The target is arsenate reductase from Rhodobacterales.

Target sequence: MKIFGLKNCDKCRAAKKALSAESIFDIKKNPIPTSILKEAYEKFGTALLNRNSTTWRALNLSERDQDQLSLMKKYPTLIKRPLIKTDDGRLFSGWNDRLKETIFS

Starting binder sequence: NFFHFKNITRENLYIIKKKVKKKFKKVKKKKQQGEQGAEQEVEQFFQELEQVEQQVAQYANEDLAEEFEEFAEEIYEELTEQ

A model of the two together, with the target as the first chain:
């Protein structure tokens, strides 16, 4: 079980607790593996882009028009958190109690 | 008024978050009830929140700024998901 996010993200903490994960992969301190980010972007598309982030809201129009995958690599806080990869390779974006049931079903 | 700090400490951030959350709850309730002027109040609240975000980004350490950014993100999400 891999949880990509931030220690100060409440949903990331909730996911860690509910999934009994050992840690949260801090995406600001370590670059998320490119293969995982590409896989997530292929699955979730623009929904992976965190438009509610302070980072996104601070970007000008020219910056926002850049390639979204490239933007998320440049600014990890643009990646919607948590991003969860299960041991069997499934990807999930975000966290809620319904997702816990889906992951363990 | 949220904006009078040269340095934002953990104690100051707690106070700021508490005030922001109190106003968020009021605005959310008005929006959910469809009260007249609710949209204008949401826009005013977002402008105020953006100003607070700028102050925290400028005057808080990196850890506290991250904490507030995550807090603000949740508020934006809850007010825009209706």
């Amino acid at each position: 079980m891999k949880i990509f996010g931030l220690k100060n993200c409440d949903k990331c903490r909730a996911a860690k607790k509910a999934l009994s994960a050992e840690s949260i992969f801090d995406i600001k301190k370590n670059p998320i593996p490119t293969s995982i980010l590409k896989e997530a972007y292929e699955k979730f598309g623009t929904a992976l882009l965190n438009r509610n982030s302070t980072t996104w809201r601070a970007l000008n129009l020219s910056e926002r028009d850049q390639d979204q995958l490239s933007l998320m690599k440049k600014y990890p806080t643009l990646i919607k958190r948590p991003l969860i990869k299960t041991d069997d390779g499934r990807l999930f974006s975000g966290w809620n109690d319904r997702l816990k049931e889906t992951i363990f079903s | 008024n949220f904006f009078h700090f040269k340095n934002i400490t953990r104690e100051n951030l707690y106070i700021i978050k508490k005030k922001v959350k109190k106003k968020f709850k009021k605005v959310k309730k008005k929006k959910q009830q469809g009260e007249q002027g609710a949209e204008q109040e949401v826009e005013q609240f977002f402008q105020e929140l953006e100003q607070v975000e700028q102050q925290v980004a400028q005057y808080a350490n990196e850890d506290l700024a991250e904490e507030f950014e995550e807090f603000a993100e949740e508020i934006y999400e809850e007010l825009t998901e209706q």

All structures and changes in binding described here are computed predictions, not measurements.

## Mutant 1: Asp63Asn, Glu66Gln, Glu67Tyr, Tyr76Trp

All four mutations lie in the binder's third helix. Asp63 and Glu66 form salt bridges with the target's Lys7 and Lys28, respectively, and hydrogen-bond to its Asn8. Glu67 rests against that asparagine, while Tyr76 lies against the target's Asn52 and Arg57.

Computed binding goes down relative to the starting design, which remains the running best. The mutant cannot be placed reliably on the target. Neutralizing the lysines' partners may contribute, but no single mutation can be blamed.

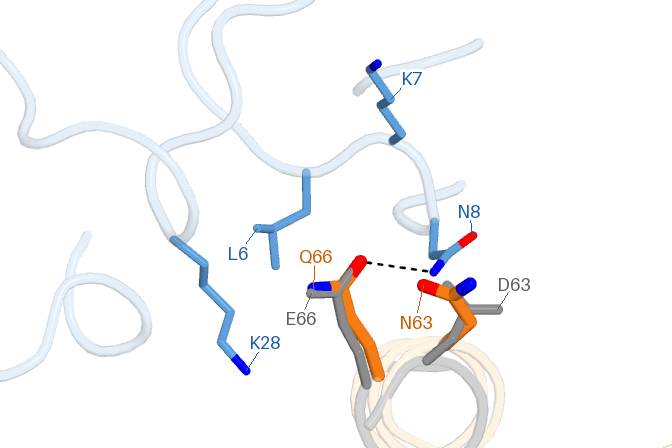
Glu66Gln and Asp63Asn near the target's Leu6, Lys7, Asn8 and Lys28, with old side chains gray, new ones orange and target residues blue. Only one of the repeated predictions is pictured each time, with dashes for its possible hydrogen bonds; a bond that most other predictions lack is treated as absent in the text.

## Mutant 2: Asp63Val

Here only binder Asp63 changes, the partner of target Lys7 and Asn8.

The modelled interface deteriorates, and the mutation is dropped. No dependable binding position emerges. Valine offers neither a charge nor a side-chain hydrogen bond, which probably matters beside these polar residues.

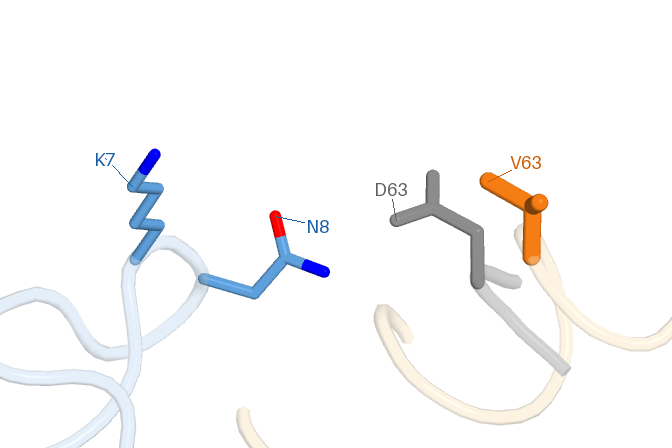
Asp63Val beside target Lys7 and Asn8.

## Mutant 3: Glu73Pro

Binder Glu73, in the third helix, hydrogen-bonds to target Asn50, touches Asn52 and forms a salt bridge with Arg81.

Proline is computed to be unfavorable and is not kept. The binder's placement becomes uncertain, plausibly because the carboxylate is gone. Proline may also distort the helix.

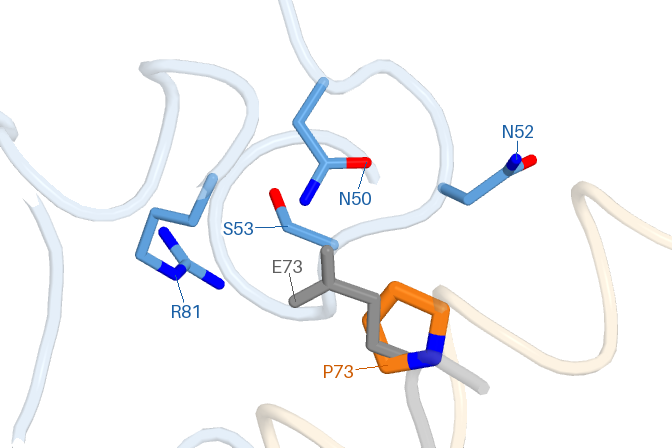
Glu73Pro with target Asn50, Asn52, Ser53 and Arg81.

## Mutant 4: Glu70Asp

One helical turn earlier, binder Glu70 lies against the target's Leu6, Asn8 and Cys9 and also pairs with its Arg81.

Computed binding goes up sharply, making this the running best. Asp70 keeps the Cys9 contact and the salt bridge, and adds a hydrogen bond to the backbone of target Asp10, despite the like charge nearby. Binder Glu66 gains a hydrogen bond to the backbone of target Asn8, while binder Glu67 draws away from that residue. The shorter acid seems to let the helix settle better against this loop.

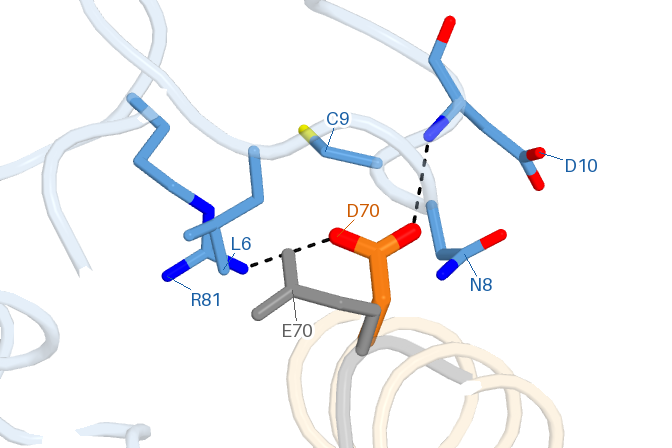
Glu70Asp among target Leu6, Asn8, Cys9, Asp10 and Arg81.

## Mutant 5: Glu77Asp

The same shortening is applied to binder Glu77, which forms a salt bridge with target Lys11 late in the third helix.

The modelled interface deteriorates badly, so Glu77 stays. Asp77 leaves Lys11 for target Asn52 and Lys80. Other contacts rearrange too: binder Asp63 loses target Lys7, and binder Glu66 loses its bond to the target backbone. Glutamate's reach appears necessary to hold Lys11.

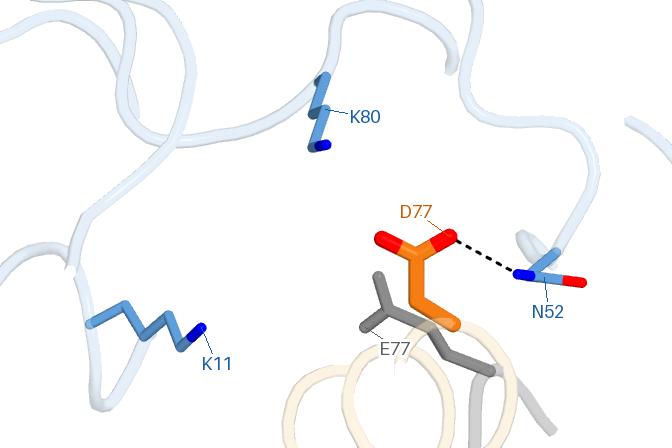
Glu77Asp with target Lys11, Asn52 and Lys80.

## Mutant 6: Tyr76Met

In the running best, binder Tyr76 rests against target Arg57 and hydrogen-bonds to it.

Methionine is computed to be highly unfavorable and is discarded. The complex has no well-defined arrangement. A flexible chain may be a poor substitute for a flat ring against arginine.

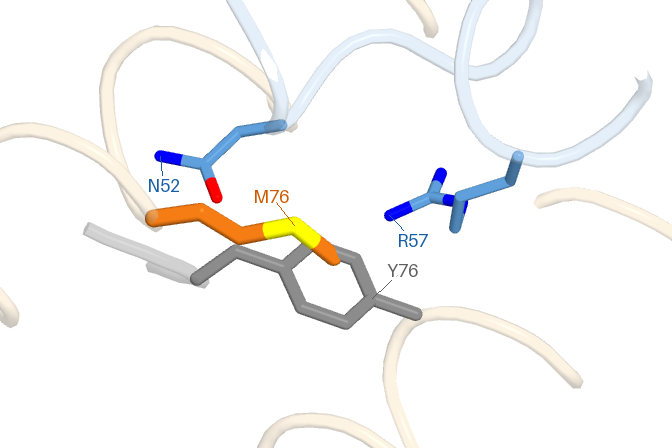
Tyr76Met near target Asn52 and Arg57.

## Mutant 7: Thr9Asn

Binder Thr9 sits in a loop and makes no lasting contact with the target.

Computed binding is essentially unchanged, and the running best stands. Asparagine also stays clear of the target, which likely explains the indifference.

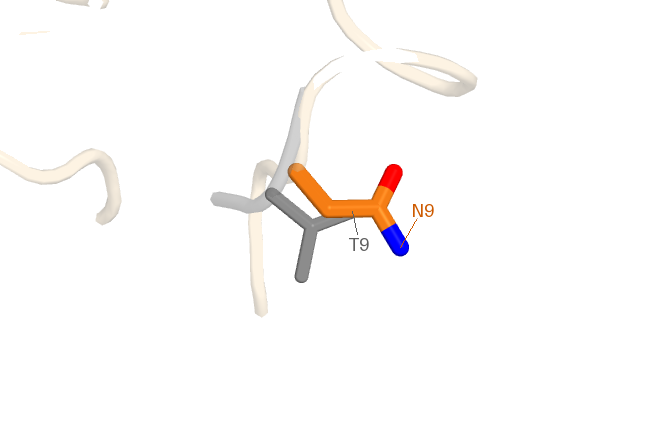
Thr9Asn, with no target residue close enough to draw.

## Mutant 8: Asp70Ser, Ala72Val, Tyr76Phe, Glu77Asp

Among these third-helix residues, Asp70 engages the target's Cys9, Asp10 backbone and Arg81. Tyr76 meets target Arg57, Glu77 pairs with target Lys11, and Ala72 has no steady partner.

Together the mutations lower computed binding, and none is retained. Ser70 still touches Cys9, but loses the backbone bond and has only a hydrogen bond to Arg81. Val72 grazes Arg57, Phe76 lies against Asn52 and Arg57, and Asp77 trades Lys11 for Asn52. The lost salt bridges are plausible causes, though Glu77Asp, unfavorable alone, could account for the decline.

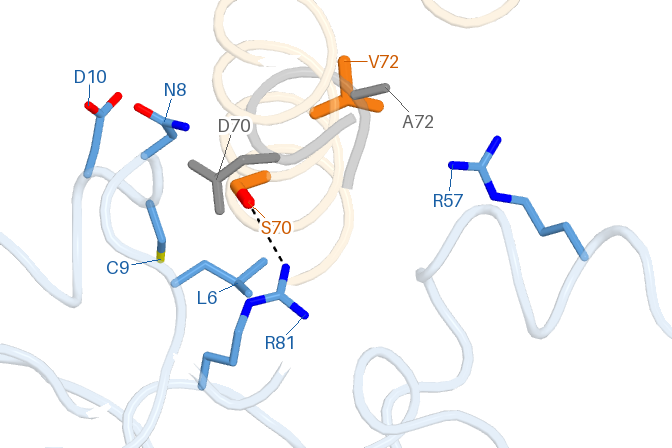
Asp70Ser and Ala72Val with target Cys9, Asp10, Arg57 and Arg81.

## Mutant 9: Asp63Thr, Glu69Arg, Glu73Ser, Glu77Thr

Binder Asp63, Glu73 and Glu77 form salt bridges with the target's Lys7, Arg81 and Lys11, respectively. Binder Glu69, on the same helix, leans on target Thr54.

Computed binding drops steeply, and the set is rejected. The binder finds no reliable position. Removing acids and adding an arginine probably suits this positively charged surface poorly, although the individual effects cannot be separated.

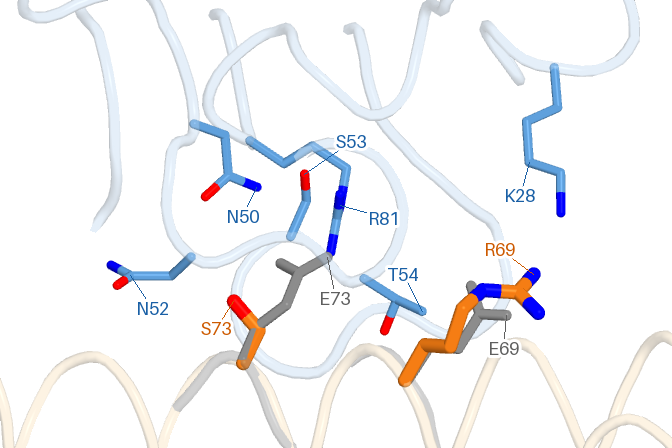
Glu73Ser and Glu69Arg, overlaid on the earlier design's pose, near target Asn50, Asn52, Thr54 and Arg81.

## Mutant 10: Glu73Tyr

Binder Glu73 now touches target Ser53 as well as Asn50, Asn52 and Arg81.

With tyrosine, the modelled interface deteriorates markedly, and glutamate is retained. The docking is too uncertain to assign contacts. Tyrosine fits a helix better than proline yet is also unfavorable, suggesting that the acid itself matters.

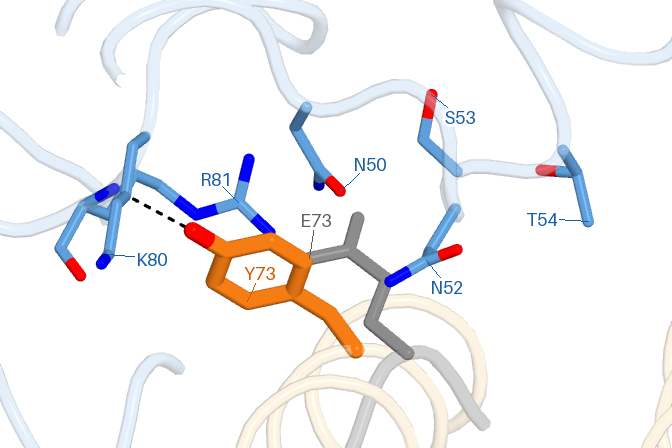
Glu73Tyr beside target Asn50, Asn52, Ser53 and Arg81.

## Mutant 11: Glu69Trp

The only steady contact of binder Glu69 is with target Thr54.

The mutation is computed to be strongly unfavorable and goes no further. No trustworthy placement results. That modest contact does not explain so large a loss, though tryptophan may be too bulky here or the negative charge may be missed.

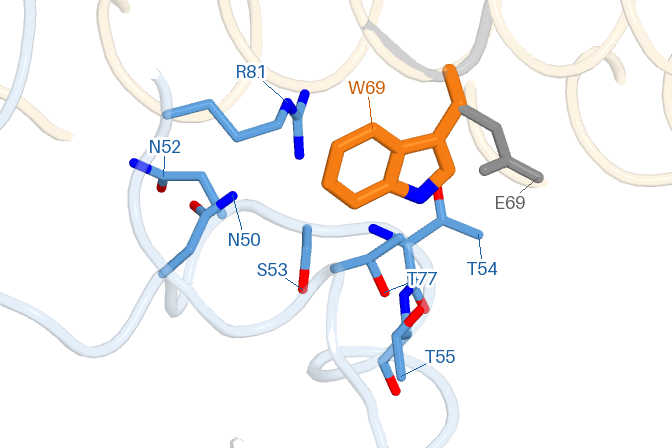
Glu69Trp, overlaid on the earlier design's pose, near target Asn50, Ser53, Thr54 and Arg81.

## Mutant 12: Asp70His

Binder Asp70 touches target Cys9 and links the Asp10 backbone with Arg81.

Computed binding falls a long way, so aspartate stays. How this mutant would sit on the target is unclear. Histidine is larger and lacks the negative charge, consistent with a site that prefers a compact acid.

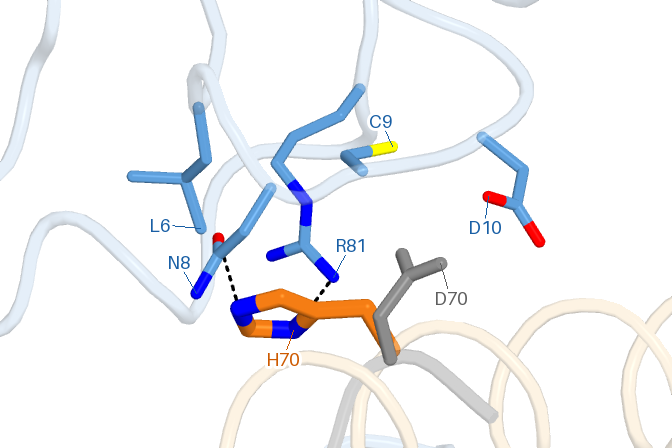
Asp70His among target Asn8, Cys9, Asp10 and Arg81.

## Mutant 13: Glu67Met

Binder Glu67 only brushes target Asn8 in the running best and forms no salt bridge.

The modelled interface improves, and this mutant becomes the running best. Met67 settles against Asn8. An uncharged, flexible side chain probably covers this spot better than an acid with no partner.

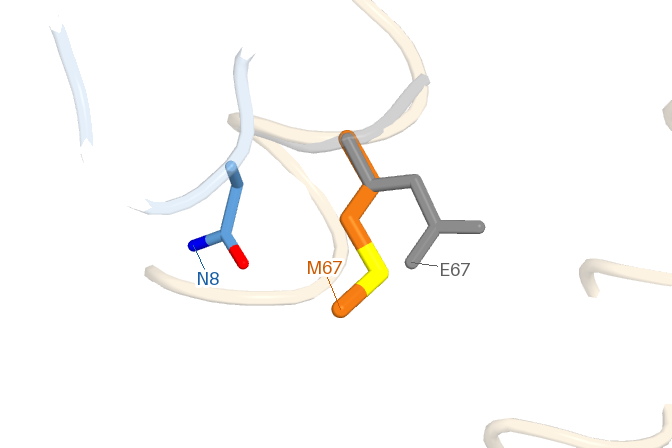
Glu67Met next to target Asn8.

## Mutant 14: Glu77Asp

This mutation returns with Met67 in place, where binder Glu77 still pairs with target Lys11.

Computed binding goes down, and Glu77 is kept. Asp77 again abandons Lys11 to hydrogen-bond with target Asn52, while binder Glu73 loses its contact with that asparagine. The repeat supports a need for the longer acid.

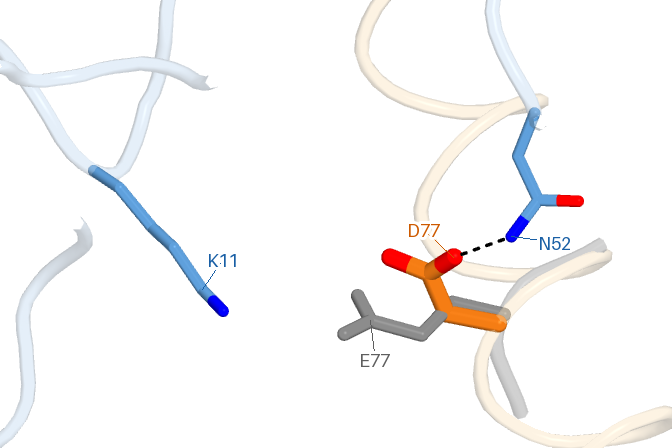
Glu77Asp with target Lys11 and Asn52.

## Mutant 15: Thr9Asn

The binder's loop residue Thr9, still without a steady target contact, is changed in the Met67 design.

The modelled interface holds about level, leaving the running best as it is. Asn9 again finds no partner, so this position seems to matter little.

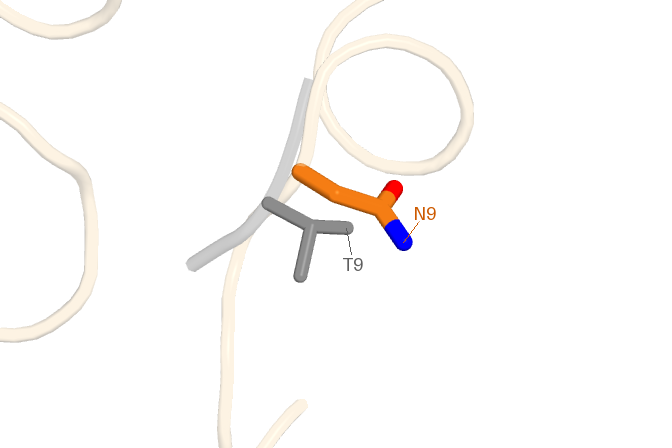
Thr9Asn in the binder, with no target residue within drawing range.

## Mutant 16: Thr9Asn, Phe46Leu, Glu50Asp, Ala72Val

Binder Thr9 has no lasting target contact, nor do Phe46 and Glu50 in the second helix. Binder Ala72 lightly touches target Arg57.

The combination is computed to be favorable, and all four mutations enter the running best. Asp50 forms a salt bridge with Arg57, Val72 only skims it, and Asn9 and Leu46 stay out of contact. Binder Glu53 gains packing against target Thr54, and binder Glu81 hydrogen-bonds to target Asn52, while binder Tyr76 loses its hydrogen bond to Arg57. The new salt bridge is a plausible contributor, but Glu50Asp is never tested alone.

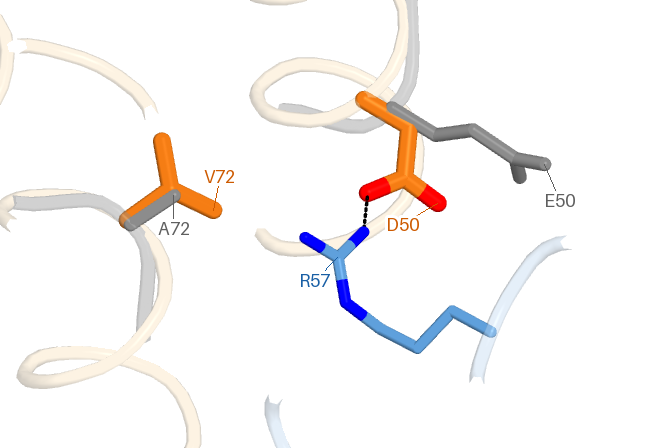
Glu50Asp and Ala72Val around target Arg57.

## Mutant 17: Glu53Thr, Glu66Pro, Glu73His, Tyr76Asn

Binder Glu53, in the second helix, hydrogen-bonds to target Thr54 and pairs with Arg57. Binder Glu66 holds target Asn8 and Lys28, Glu73 holds target Asn50 and Arg81, and Tyr76 covers target Asn52 and Arg57.

The modelled interface deteriorates severely, and nothing is carried forward. The binder's position cannot be established. Lost acids, a lost ring and a proline within a helix could each contribute.

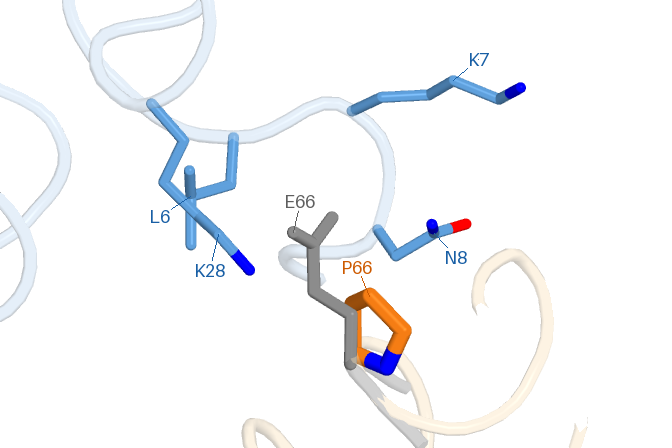
Glu66Pro, overlaid on the earlier design's pose, with target Leu6, Lys7, Asn8 and Lys28.

## Mutant 18: Glu66Tyr

Binder Glu66 lies against target Leu6, hydrogen-bonds to both the side chain and backbone of Asn8, and pairs with Lys28, despite the nearby negative charge of target Asp26.

Computed binding goes down heavily, and the mutation is set aside. Tyr66 makes only glancing contact with target Lys28 and Thr77. Binder Asp63 also loses target Lys7 and Asn8, and binder Asp70 loses its bond to the target backbone. Glu66 therefore appears to steady its neighbors along this loop.

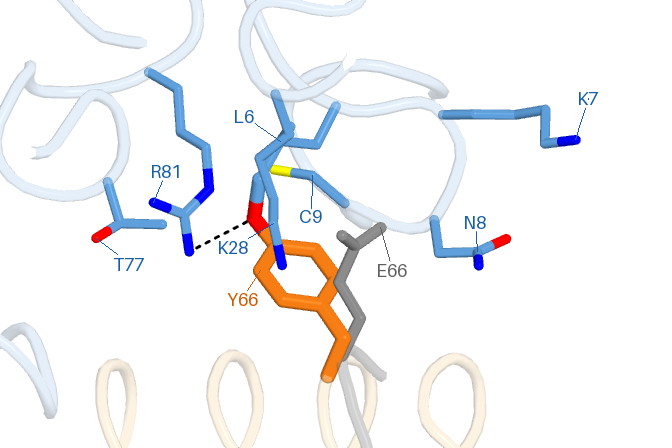
Glu66Tyr near target Leu6, Asn8, Lys28 and Thr77.

## The overall best design

Mutant 16 is the overall best, with a confidently modelled interface and predicted binding far above the start. It carries Thr9Asn, Phe46Leu, Glu50Asp, Glu67Met, Glu70Asp and Ala72Val.

Final binder sequence: NFFHFKNINRENLYIIKKKVKKKFKKVKKKKQQGEQGAEQEVEQFLQELDQVEQQVAQYANEDLAEMFEDFVEEIYEELTEQ

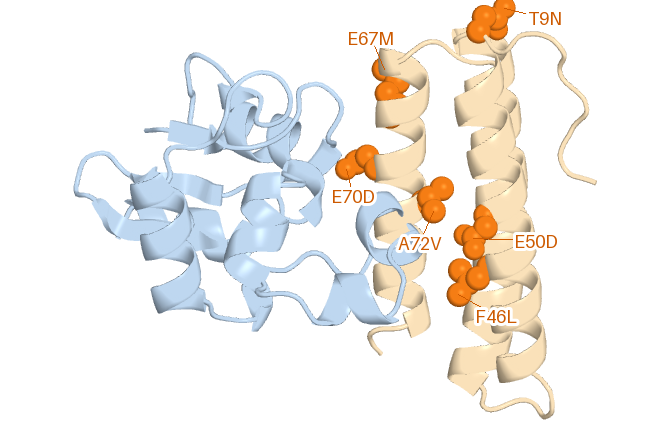
The final complex, with the target pale blue, the binder pale orange and side chains that differ from the start as orange spheres.

## What this target wants

The predictions favor an acidic third helix whose side-chain lengths match the target's lysines, arginines and polar loops. Binder Asp63 and Glu66 serve target Lys7, Asn8 and Lys28. Binder position 70 prefers the short aspartate, which meets both Arg81 and the target backbone at Asp10. Position 73 favors glutamate for target Asn50 and Arg81, and position 77 favors the longer glutamate for target Lys11, which binder Glu74 also reaches in the final model.

Uncharged contacts come from binder Met67 against target Asn8 and from the ring of binder Tyr76 against target Asn52 and Arg57. The second helix offers Asp50 and Glu53 to that arginine, though neither is tested by itself.

The predictions disfavor removing the paired acids, shortening Glu77, replacing Tyr76 with methionine, and putting proline at 73 or bulky rings at 66, 69, 70 or 73.